# Supplementary Note: Sequence changes in a three-helix minibinder against a bacterial fructose IIA protein

A single glutamate, set among leucines on an exposed helix, is the most distinctive feature of the site described here. It offers a negative charge in the middle of a largely nonpolar surface, so a binder has to satisfy both. The target is the PTS system fructose IIA component from Erysipelothrix, part of the phosphotransferase machinery that bacteria use to take up sugars. The binder is an 84-residue minibinder.

Target sequence: MIGIIVTGHGRFAEGLSSSVELIAGAQPQYKSVLFLEESGPEKLSSDLKEAIAEVNTGEGVLVFTDLKGGTPFKESVMIAMNHTDVHVLAGTNLPMLLEASLMRLSEPAIYDFAKSLAETGASQVELFEMPEAEEASDDFSDGI

Starting binder sequence: NKRRYLRDIRVAIRLLRSQLRGLGSSEAEARREVEEAISELERLLDELRRVGDDEEEAFRIYMRALEVYSRGSNAFRAVIRARQ

A model of the two together, with the target as the first chain:
Amino acid sequence: MIGIIVTGHGRFAEGLSSSVELIAGAQPQYKSVLFLEESGPEKLSSDLKEAIAEVNTGEGVLVFTDLKGGTPFKESVMIAMNHTDVHVLAGTNLPMLLEASLMRLSEPAIYDFAKSLAETGASQVELFEMPEAEEASDDFSDGI
Amino acid sequence: NKRRYLRDIRVAIRLLRSQLRGLGSSEAEARREVEEAISELERLLDELRRVGDDEEEAFRIYMRALEVYSRGSNAFRAVIRARQ
């Protein structure tokens, strides 16, 4: 099945992956790669290459990153440029990872799957708005 | 196996319920499609619970559940695309 890598600044990957495990259980072909302050981009690149090789069984890998344009994103894109079966998402949230974990068995087209996951993630980002209150009643008693 | 399939179907139901909350009353057709998918997933979950050690039947129920999820989620995404 399609492999999953989660990477981001600090413990981003660890935090999201703990929620995935709580809700969806242990995931096969799934690795977290941390970008800690004491780590450099060289170590991050090496860890990403190792993790990608570990989870790729021939159906490709989705790499989920935090900030678009951040170091985890840039290092992942650099690797993906040399591998047609590696695709990178940014702005990762929990709905994206849950849907990825659920649907990766049935999705043969990894690029279209990645596009669908980005749509799901974006759709779940919202500001709560109070529902428009129905008029409870008009007071038609004009002092009757 | 069956334990994994049961868990995944429950995740699918949670995801569709979350998507359903994102649809307004003016999007009645999409709401009905998502609600229908949730109801069918609930039926498939019950059917899977009743499957004994027949692994082939359990897998068939699971694959059908993924198809039902995809249908509901696609109806939701179609509305999201139309808003843009």
């Amino acid at each position: 099945m399609i492999g999953i890598i989660v990477t981001g600044h600090g413990r981003f990957a660890e935090g999201l992956s703990s929620s995935v495990e709580l809700i969806a259980g242990a995931q096969p072909q799934y690795k977290s790669v941390l970008f800690l302050e004491e780590s450099g981009p060289e170590k991050l690149s090496s860890d990403l290459k190792e993790a990608i090789a570990e989870v790729n069984t021939g159906e490709g890998v989705l790499v989920f990153t935090d900030l678009k344009g951040g170091t985890p994103f840039k290092e992942s894109v650099m690797i993906a440029m040399n591998h047609t079966d590696v695709h990178v998402l940014a702005g990762t949230n929990l709905p994206m990872l849950l849907e990825a974990s659920l649907m990766r068995l049935s999705e043969p087209a990894i690029y279209d799957f990645a596009k669908s996951l980005a749509e799901t993630g974006a759709s779940q980002v919202e500001l709560f708005e109070m529902p428009e209150a129905e008029e409870a009643s008009d007071d038609f008693s004009d002092g009757i | 196996n069956k334990r994994r399939y049961l868990r995944d179907i429950r995740v699918a139901i949670r995801l569709l319920r979350s998507q359903l909350r994102g649809l307004g009353s003016s999007e009645a057709e999409a709401r009905r499609e998502v609600e229908e998918a949730i109801s069918e997933l609930e039926r498939l979950l019950d059917e899977l619970r009743r499957v004994g050690d027949d692994e082939e039947e359990a897998f068939r129920i699971y694959m059908r559940a993924l198809e039902v999820y995809s249908r509901g989620s696609n109806a939701f995404r179609a509305v999201i695309r139309a808003r843009q």

The glutamate is E99 of the target. Around it lie target residues L98, S101, L102, M103 and L105. A second target helix supplies S116, E119, T120, S123 and Q124, and a third region supplies I23, A24 and G25. The starting binder covers this site with its helices 1 and 3. From helix 3, binder Y69 hydrogen-bonds to E99, and binder R77 forms salt bridges with E99 and E119.

All structures and effects below are computed from models of the interface; none is measured. Each design is compared with the template, the best design so far, which is replaced only when a design is predicted to bind better.

## 1. F76->I

Binder F76, on helix 3, rests against target S123. The swap replaces its aromatic ring with a smaller, branched nonpolar chain.

Under F76->I, the interface with the target is predicted to become neither stronger nor weaker, and the template stays as it is. I76 makes only a slight contact with S123. The original contact was with one small residue, so there was probably little to lose.

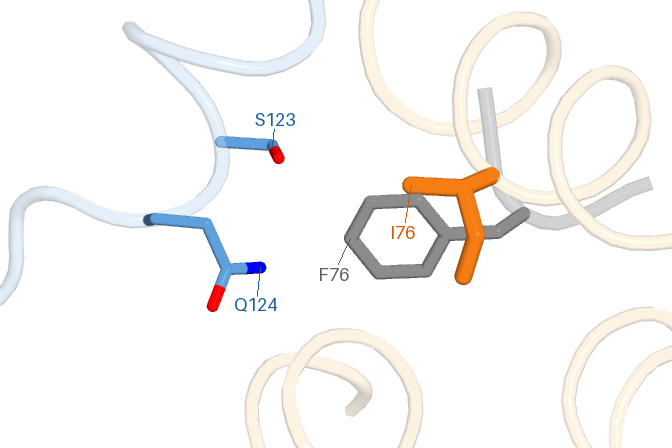
Close-up of F76->I, with the old side chain in gray, the new one in orange and target residues S123 and Q124 in blue. The close-ups each come from a single predicted structure, whose polar contacts are dashed; some don't hold up in repeat predictions, and the text doesn't count them.

## 2. S73->L

Binder S73 sits on helix 3, between Y69 and R77, and comes only lightly into contact with target E99. The swap puts a bulky nonpolar side chain there.

Binding to the target under S73->L is predicted to be severely impaired, so the template is kept. The model gives no reliable placement for L73, and the contacts therefore cannot explain the loss. A likely reason is size: leucine needs room that serine does not.

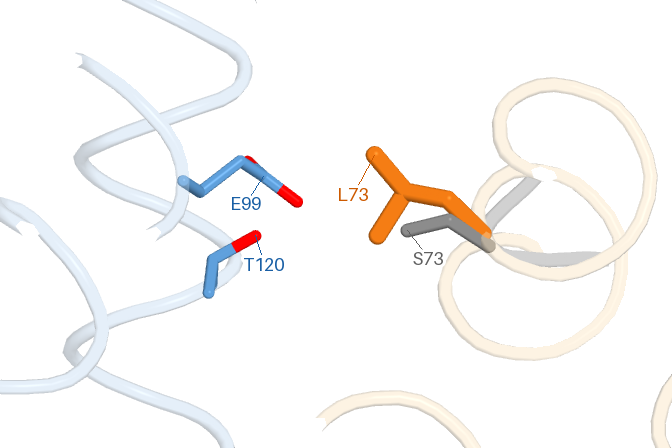
Close-up of S73->L laid onto the template's pose, with target residues E99 and T120.

## 3. Y69->M

Binder Y69 hydrogen-bonds to target E99 and also lies against L102 and M103. Methionine is nonpolar and flexible, and it has no hydroxyl.

As for the Y69->M variant, it is predicted to bind the target far worse, and Y69 stays in the template. The position of M69 is uncertain in the model. The loss would fit methionine's inability to replace the hydrogen bond to E99.

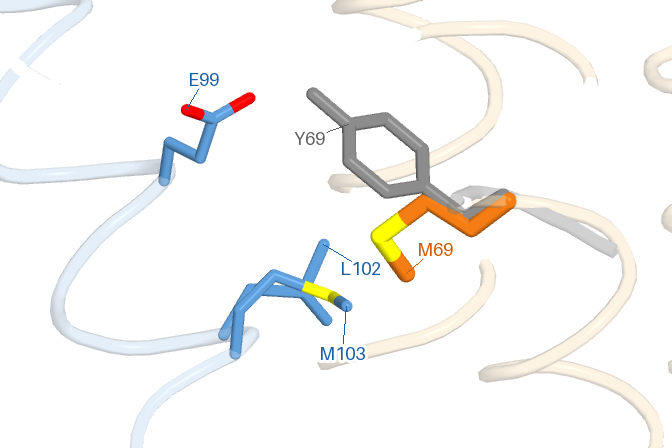
Close-up of Y69->M laid onto the template's pose, with target residues E99, L102 and M103.

## 4. A12->V

Binder A12, on helix 1, presents a small methyl group to target L102. Valine is also nonpolar but bulkier.

The A12->V variant is predicted to be a far weaker binder than the template, which remains unchanged. No dependable pose is available for V12. Since polarity hardly changes, the added bulk is the likelier problem, perhaps because helix 1 lies close to the target here.

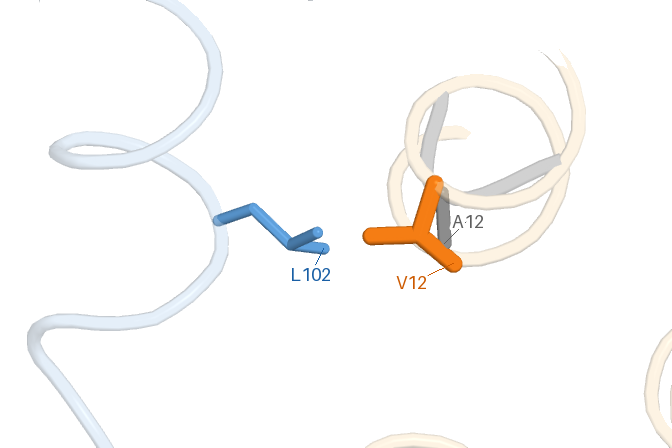
Close-up of A12->V laid onto the template's pose, with target residue L102.

## 5. D8->E

Binder D8, one helical turn before A12, also touches target L102. The swap keeps the negative charge and lengthens the side chain.

Under D8->E, the predicted interface becomes neither stronger nor weaker, and D8 is retained. E8 makes only a light contact with L102. An acid has little to offer a leucine at either length, which may be why the two score alike.

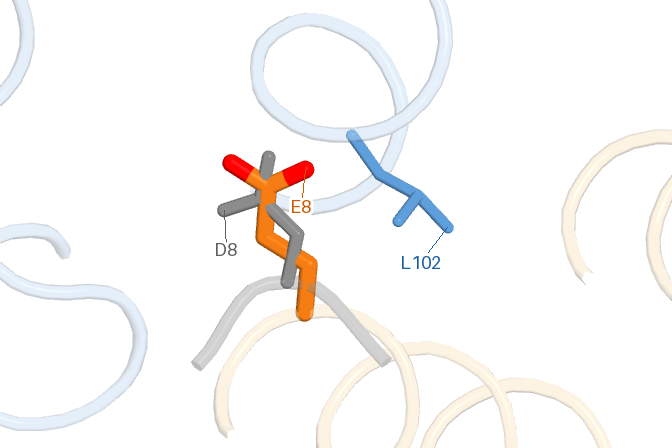
Close-up of D8->E, with target residue L102.

## 6. R81->Y

Binder R81, near the end of helix 3, forms a salt bridge with target E119. Tyrosine brings an aromatic ring but no positive charge.

Binding to the target under R81->Y is predicted to be greatly impaired, and the template keeps its arginine. The model does not settle where Y81 goes. Loss of the charge that pairs with E119 is the plainest explanation.

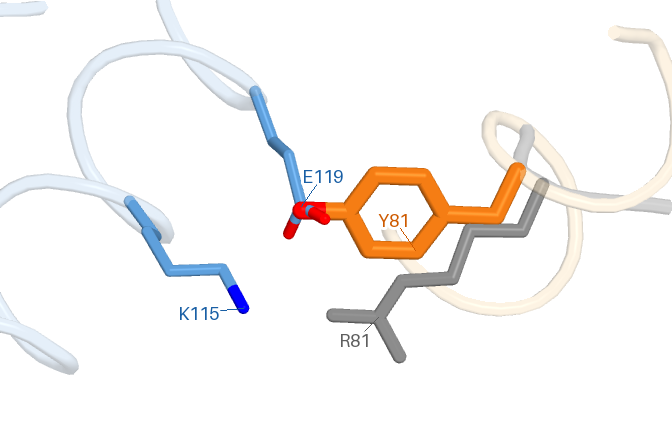
Close-up of R81->Y laid onto the template's pose, with target residues K115 and E119.

## 7. R4->N/L15->F/F76->M/R81->K

Four swaps arrive together. In the template, binder R4 has no lasting contact with the target, L15 lies against target L98 and E99, F76 touches S123, and R81 pairs with E119. The new residues are a neutral polar asparagine, a larger aromatic phenylalanine, a flexible methionine and a lysine that keeps the positive charge.

The four-swap variant is predicted to bind the target far worse, so none of the swaps is carried forward. None of the new side chains is placed with confidence. Because the swaps were made together, the loss cannot be assigned to any one of them.

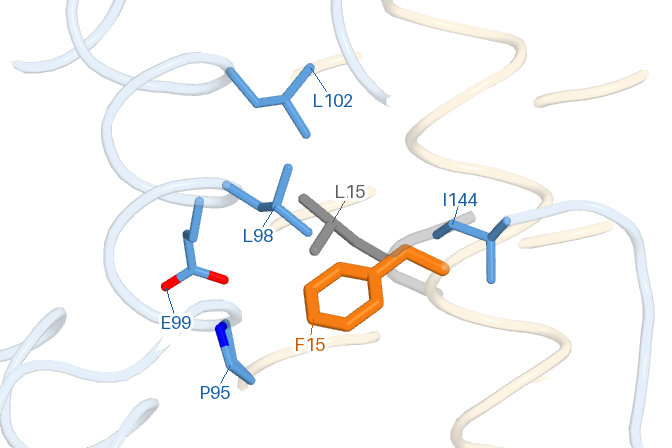
Close-up of L15->F from the four-swap design, with target residues P95, L98, E99, L102 and I144.

## 8. D8->V

This design returns to binder D8 and its contact with target L102. Valine removes the charge and presents a short, branched nonpolar side chain.

The D8->V variant is predicted to be a weaker binder than the template, which still carries D8. V8 has no trustworthy pose, so the contacts leave the result unexplained. Valine may simply be too short to make good use of the nonpolar surface.

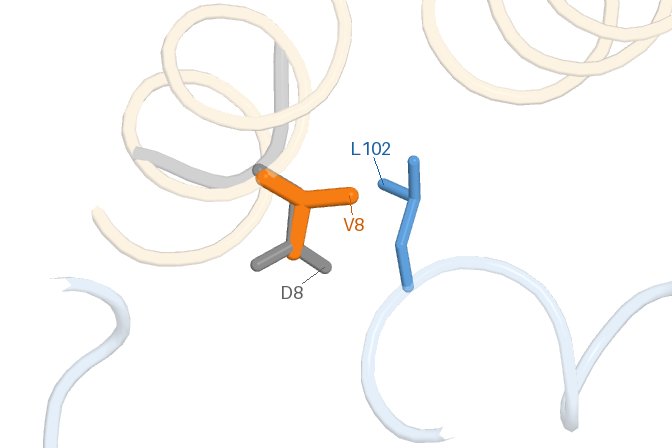
Close-up of D8->V laid onto the template's pose, with target residue L102.

## 9. D8->M

The same aspartate, touching target L102, is now exchanged for methionine, which is uncharged, nonpolar, long and flexible.

Under D8->M, the interface with the target is predicted to become much stronger, and M8 enters the template. M8 reaches target A24, S101 and L102. Binder L66 also gains contact with L105, while R7 loses its hydrogen bond to the backbone of A24. The likely gain is from a side chain that is both nonpolar and long enough to cover several target residues.

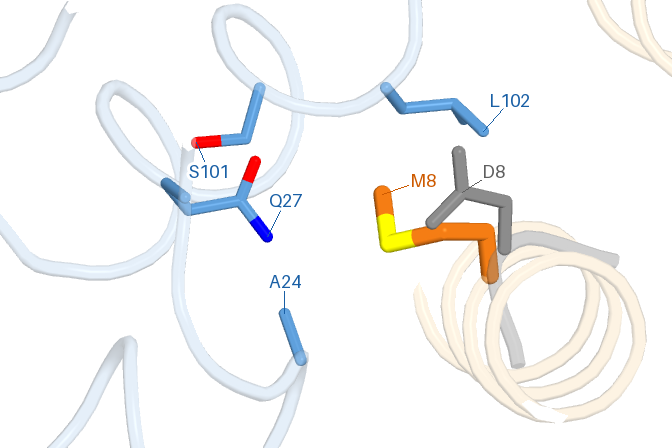
Close-up of D8->M, with target residues A24, Q27, S101 and L102.

## 10. R77->Y

Binder R77 forms a salt bridge with target E99, lies along S116 and E119, and hydrogen-bonds to T120. Tyrosine can still hydrogen-bond but carries no positive charge.

Binding to the target under R77->Y is predicted to be severely impaired, and the template keeps R77. Y77 still touches E119 and T120 and retains a hydrogen bond to T120, but the salt bridge with E99 and the contact with S116 are gone. The missing charge opposite E99 is the probable cause.

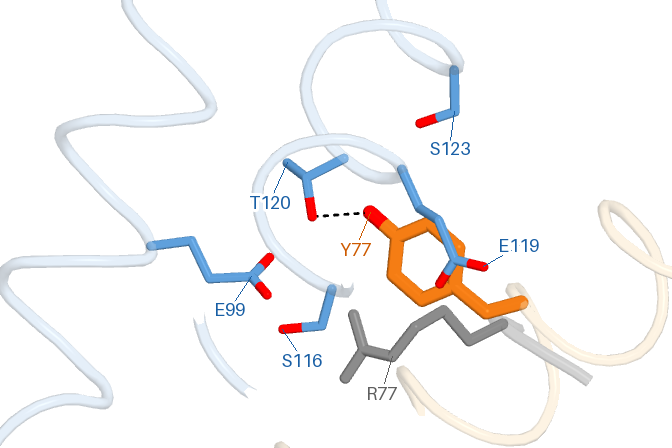
Close-up of R77->Y, with target residues E99, S116, E119, T120 and S123.

## 11. M63->Q

Binder M63, on helix 3, covers part of target L105. Glutamine has a similar length but a polar end.

The M63->Q variant is predicted to bind the target about as well as the template, which does not change. Q63 has no lasting contact with the target, but binder F59 now touches L105. That nonpolar replacement may offset what M63 gave up.

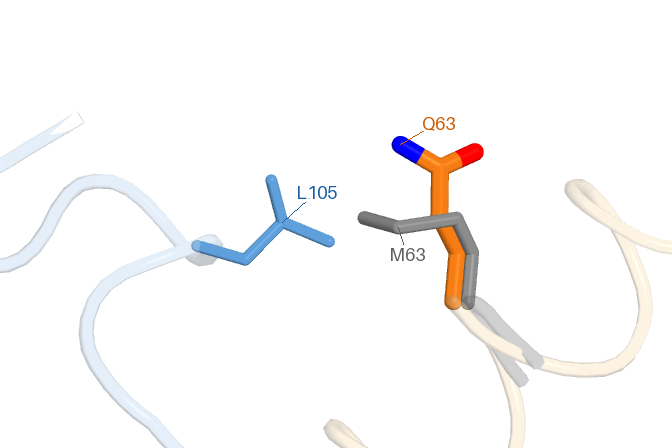
Close-up of M63->Q, with target residue L105.

## 12. I80->W

Binder I80, next to R81 on helix 3, touches target S123. Tryptophan offers a much larger aromatic surface.

The I80->W variant is predicted to be a stronger binder than the template, and W80 joins M8 in it. W80 reaches target E119 and A122 as well as S123. The broader contact made possible by its size probably accounts for the gain.

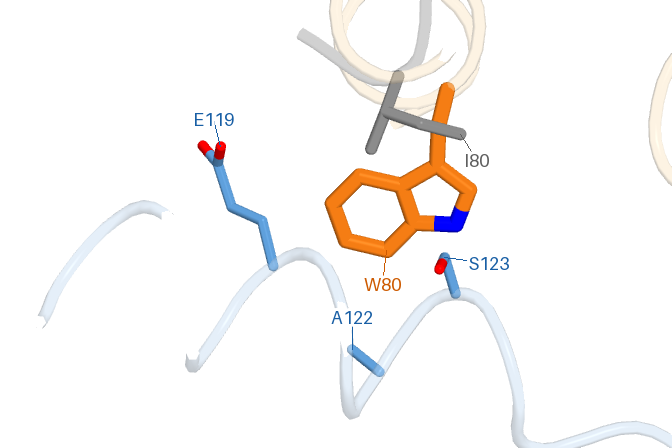
Close-up of I80->W, with target residues E119, A122 and S123.

## 13. L15->I

Binder L15, on helix 1, lies against target L98 and E99. Isoleucine has the same number of atoms and similar polarity, but it branches closer to the backbone.

Under L15->I, the predicted interface becomes far weaker, and L15 stays. I15 keeps L98 but loses E99. Binder V11 also loses its contact with L98, while M63 gains one with S106. Side-chain shape is the likely issue, though these modest shifts do not fully explain so large a drop.

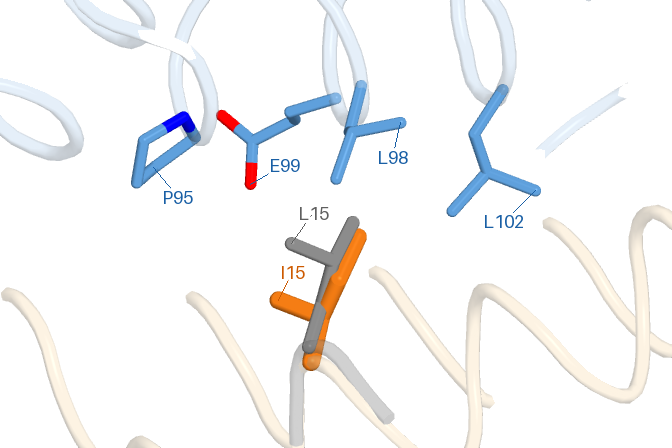
Close-up of L15->I, with target residues P95, L98, E99 and L102.

## 14. L66->D

In the template, binder L66 covers target L102, M103, L105 and S106. The swap puts a short, charged side chain in its place.

Binding to the target under L66->D is predicted to be severely impaired, and the template keeps L66. D66 hydrogen-bonds to S106, but the contacts with L102, M103 and L105 disappear. One polar interaction probably cannot repay the loss of that nonpolar surface.

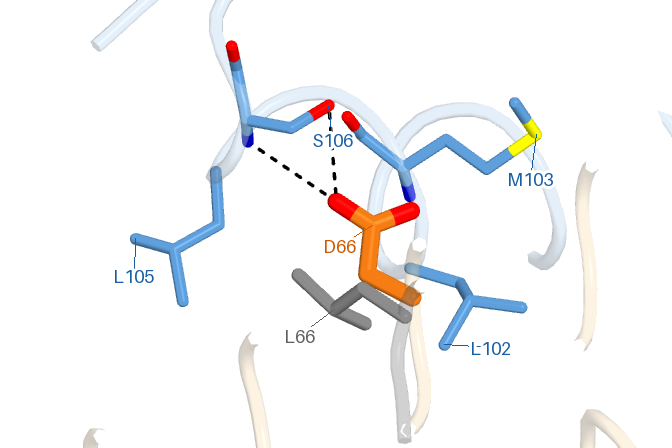
Close-up of L66->D, with target residues L102, M103, L105 and S106.

## 15. Y69->V

Binder Y69 still hydrogen-bonds to target E99 and touches L102 and M103. Valine is smaller and has no polar group.

The Y69->V variant is predicted to bind the target far worse, and the template is unchanged. V69 touches only M103. Binder V11 loses L98, while R21 gains a hydrogen bond to the backbone of target D142. As with methionine here, the lost hydrogen bond to E99 is a likely cause.

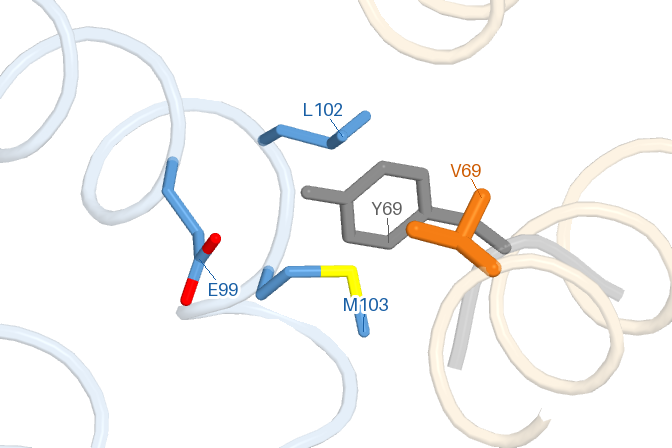
Close-up of Y69->V, with target residues E99, L102 and M103.

## 16. M8->L

Binder M8 touches target A24, S101 and L102. Leucine is also nonpolar, but shorter and branched.

The M8->L variant is predicted to be no different from the template in binding, so M8 stays. L8 keeps S101 and L102 but loses A24. Nearby, L15 shifts from L98 to P95, R7 hydrogen-bonds to the backbone of L22, and Y62 to the backbone of L102. These gains may balance the losses.

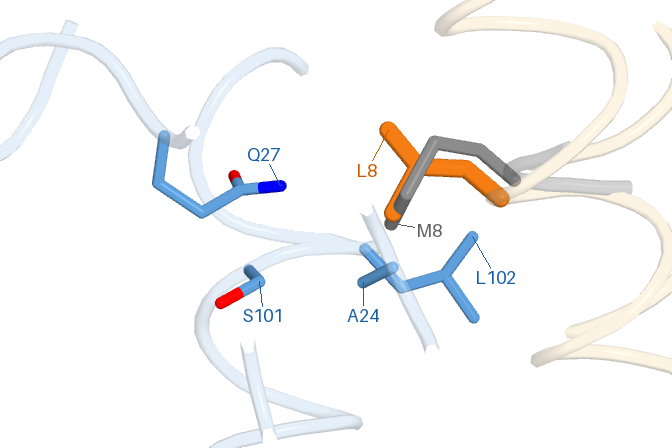
Close-up of M8->L, with target residues A24, Q27, S101 and L102.

## 17. V11->L/F59->I/R77->E/R81->Y

Four swaps are again combined. Binder V11 touches target I23, A24 and L98; F59 touches L105; R77 pairs with E99 and E119 and also contacts S116 and T120; R81 pairs with E119. The swaps enlarge one nonpolar side chain, shrink another, reverse the charge at 77 and remove it at 81.

Under this combination, the interface is predicted to become far weaker, and the template is retained. None of the four new side chains has a firm position. Losing positive charge opposite E99 and E119 probably contributes, since R81->Y was costly alone in an earlier template, but the shares cannot be separated.

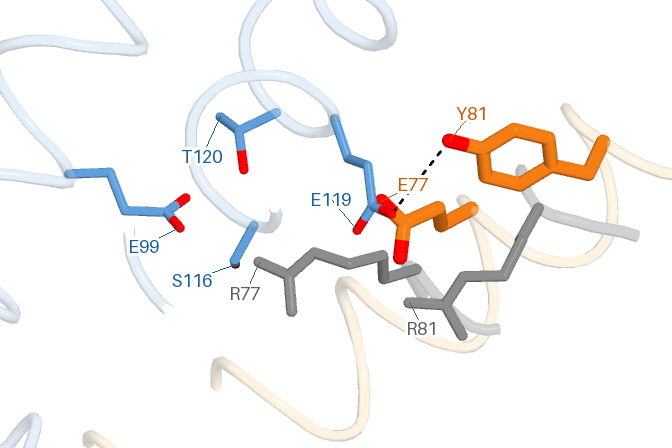
Close-up of R77->E and R81->Y from the four-swap design, with target residues E99, S116, E119 and T120.

## 18. Q19->F/G24->K/V68->A/R77->K

Binder Q19 lightly touches target E99 and Q124. G24, in a loop, and V68, on helix 3, have no lasting target contact. R77 again pairs with E99 and E119 and contacts S116 and T120. The swaps bring in an aromatic ring, a loop lysine, a smaller nonpolar residue and a lysine for the arginine.

Binding to the target under the combined swaps is predicted to be improved, and all four enter the template. F19 lies against T120 and Q124. K77 keeps the salt bridge with E99 and hydrogen-bonds to S116 and T120, but no longer pairs with E119. K24 and A68 remain without lasting contacts. The new aromatic contact may help, but no swap was tested alone.

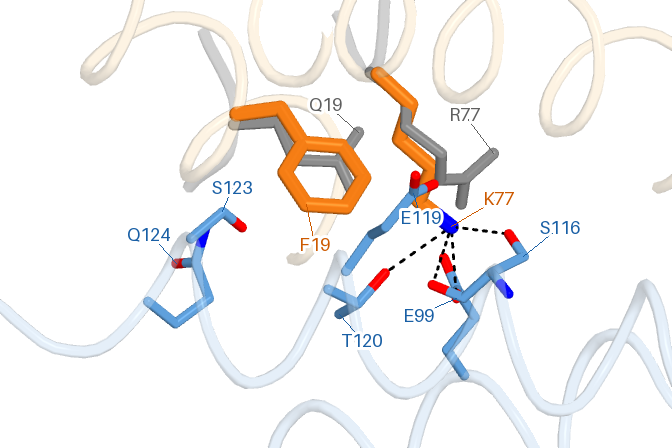
Close-up of R77->K and Q19->F from the four-swap design, with target residues E99, S116, E119, T120, S123 and Q124.

## The final design

The last template is the best design overall. It carries D8->M, Q19->F, G24->K, V68->A, R77->K and I80->W, and its predicted binding is far stronger than that of the starting binder.

Final binder sequence: NKRRYLRMIRVAIRLLRSFLRGLKSSEAEARREVEEAISELERLLDELRRVGDDEEEAFRIYMRALEAYSRGSNAFKAVWRARQ

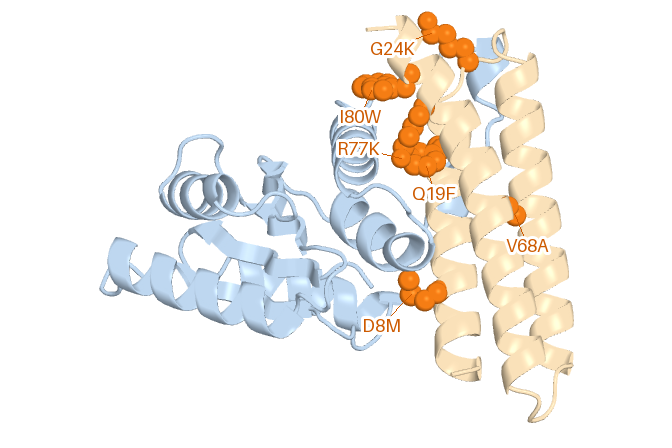
The whole final complex, with the target in pale blue, the binder in pale orange and the side chains that differ from the start shown as orange spheres.

## What this target wants from a binder

The predictions favor a binder that meets the target's nonpolar surface and its acids together. At the center, position 69 calls for tyrosine, which bonds to E99 while touching L102 and M103; methionine and valine were both costly. Position 66 needs a nonpolar side chain such as leucine over L102, M103 and L105, not an acid. At position 15, leucine is favored over isoleucine, while phenylalanine was tried only in a combination.

Positions 77 and 81 face E99 and E119 and favor positive charge. Tyrosine was costly at each. Lysine at 77 appeared in an improved combination, which shows that it can be accommodated, not that it beats arginine. Lysine at 81 remains unresolved.

Along the edges, position 8 favors a longer nonpolar side chain: methionine and leucine were equivalent, the acids were poorer, and valine was poorer still. Position 80 favors tryptophan over isoleucine. Phenylalanine at 19 is promising but not isolated. Positions 12 and 73 are best kept small, as alanine and serine. Positions 63 and 76 are more forgiving, each having accepted one single swap at no predicted cost.

What to avoid, then, is extra bulk at 12 and 73, lost positive charge opposite E99 and E119, and an acid over the leucines at 66. One possible weakness remains: binder R4 lies near target R104, a pairing of like charges that no single swap has tested.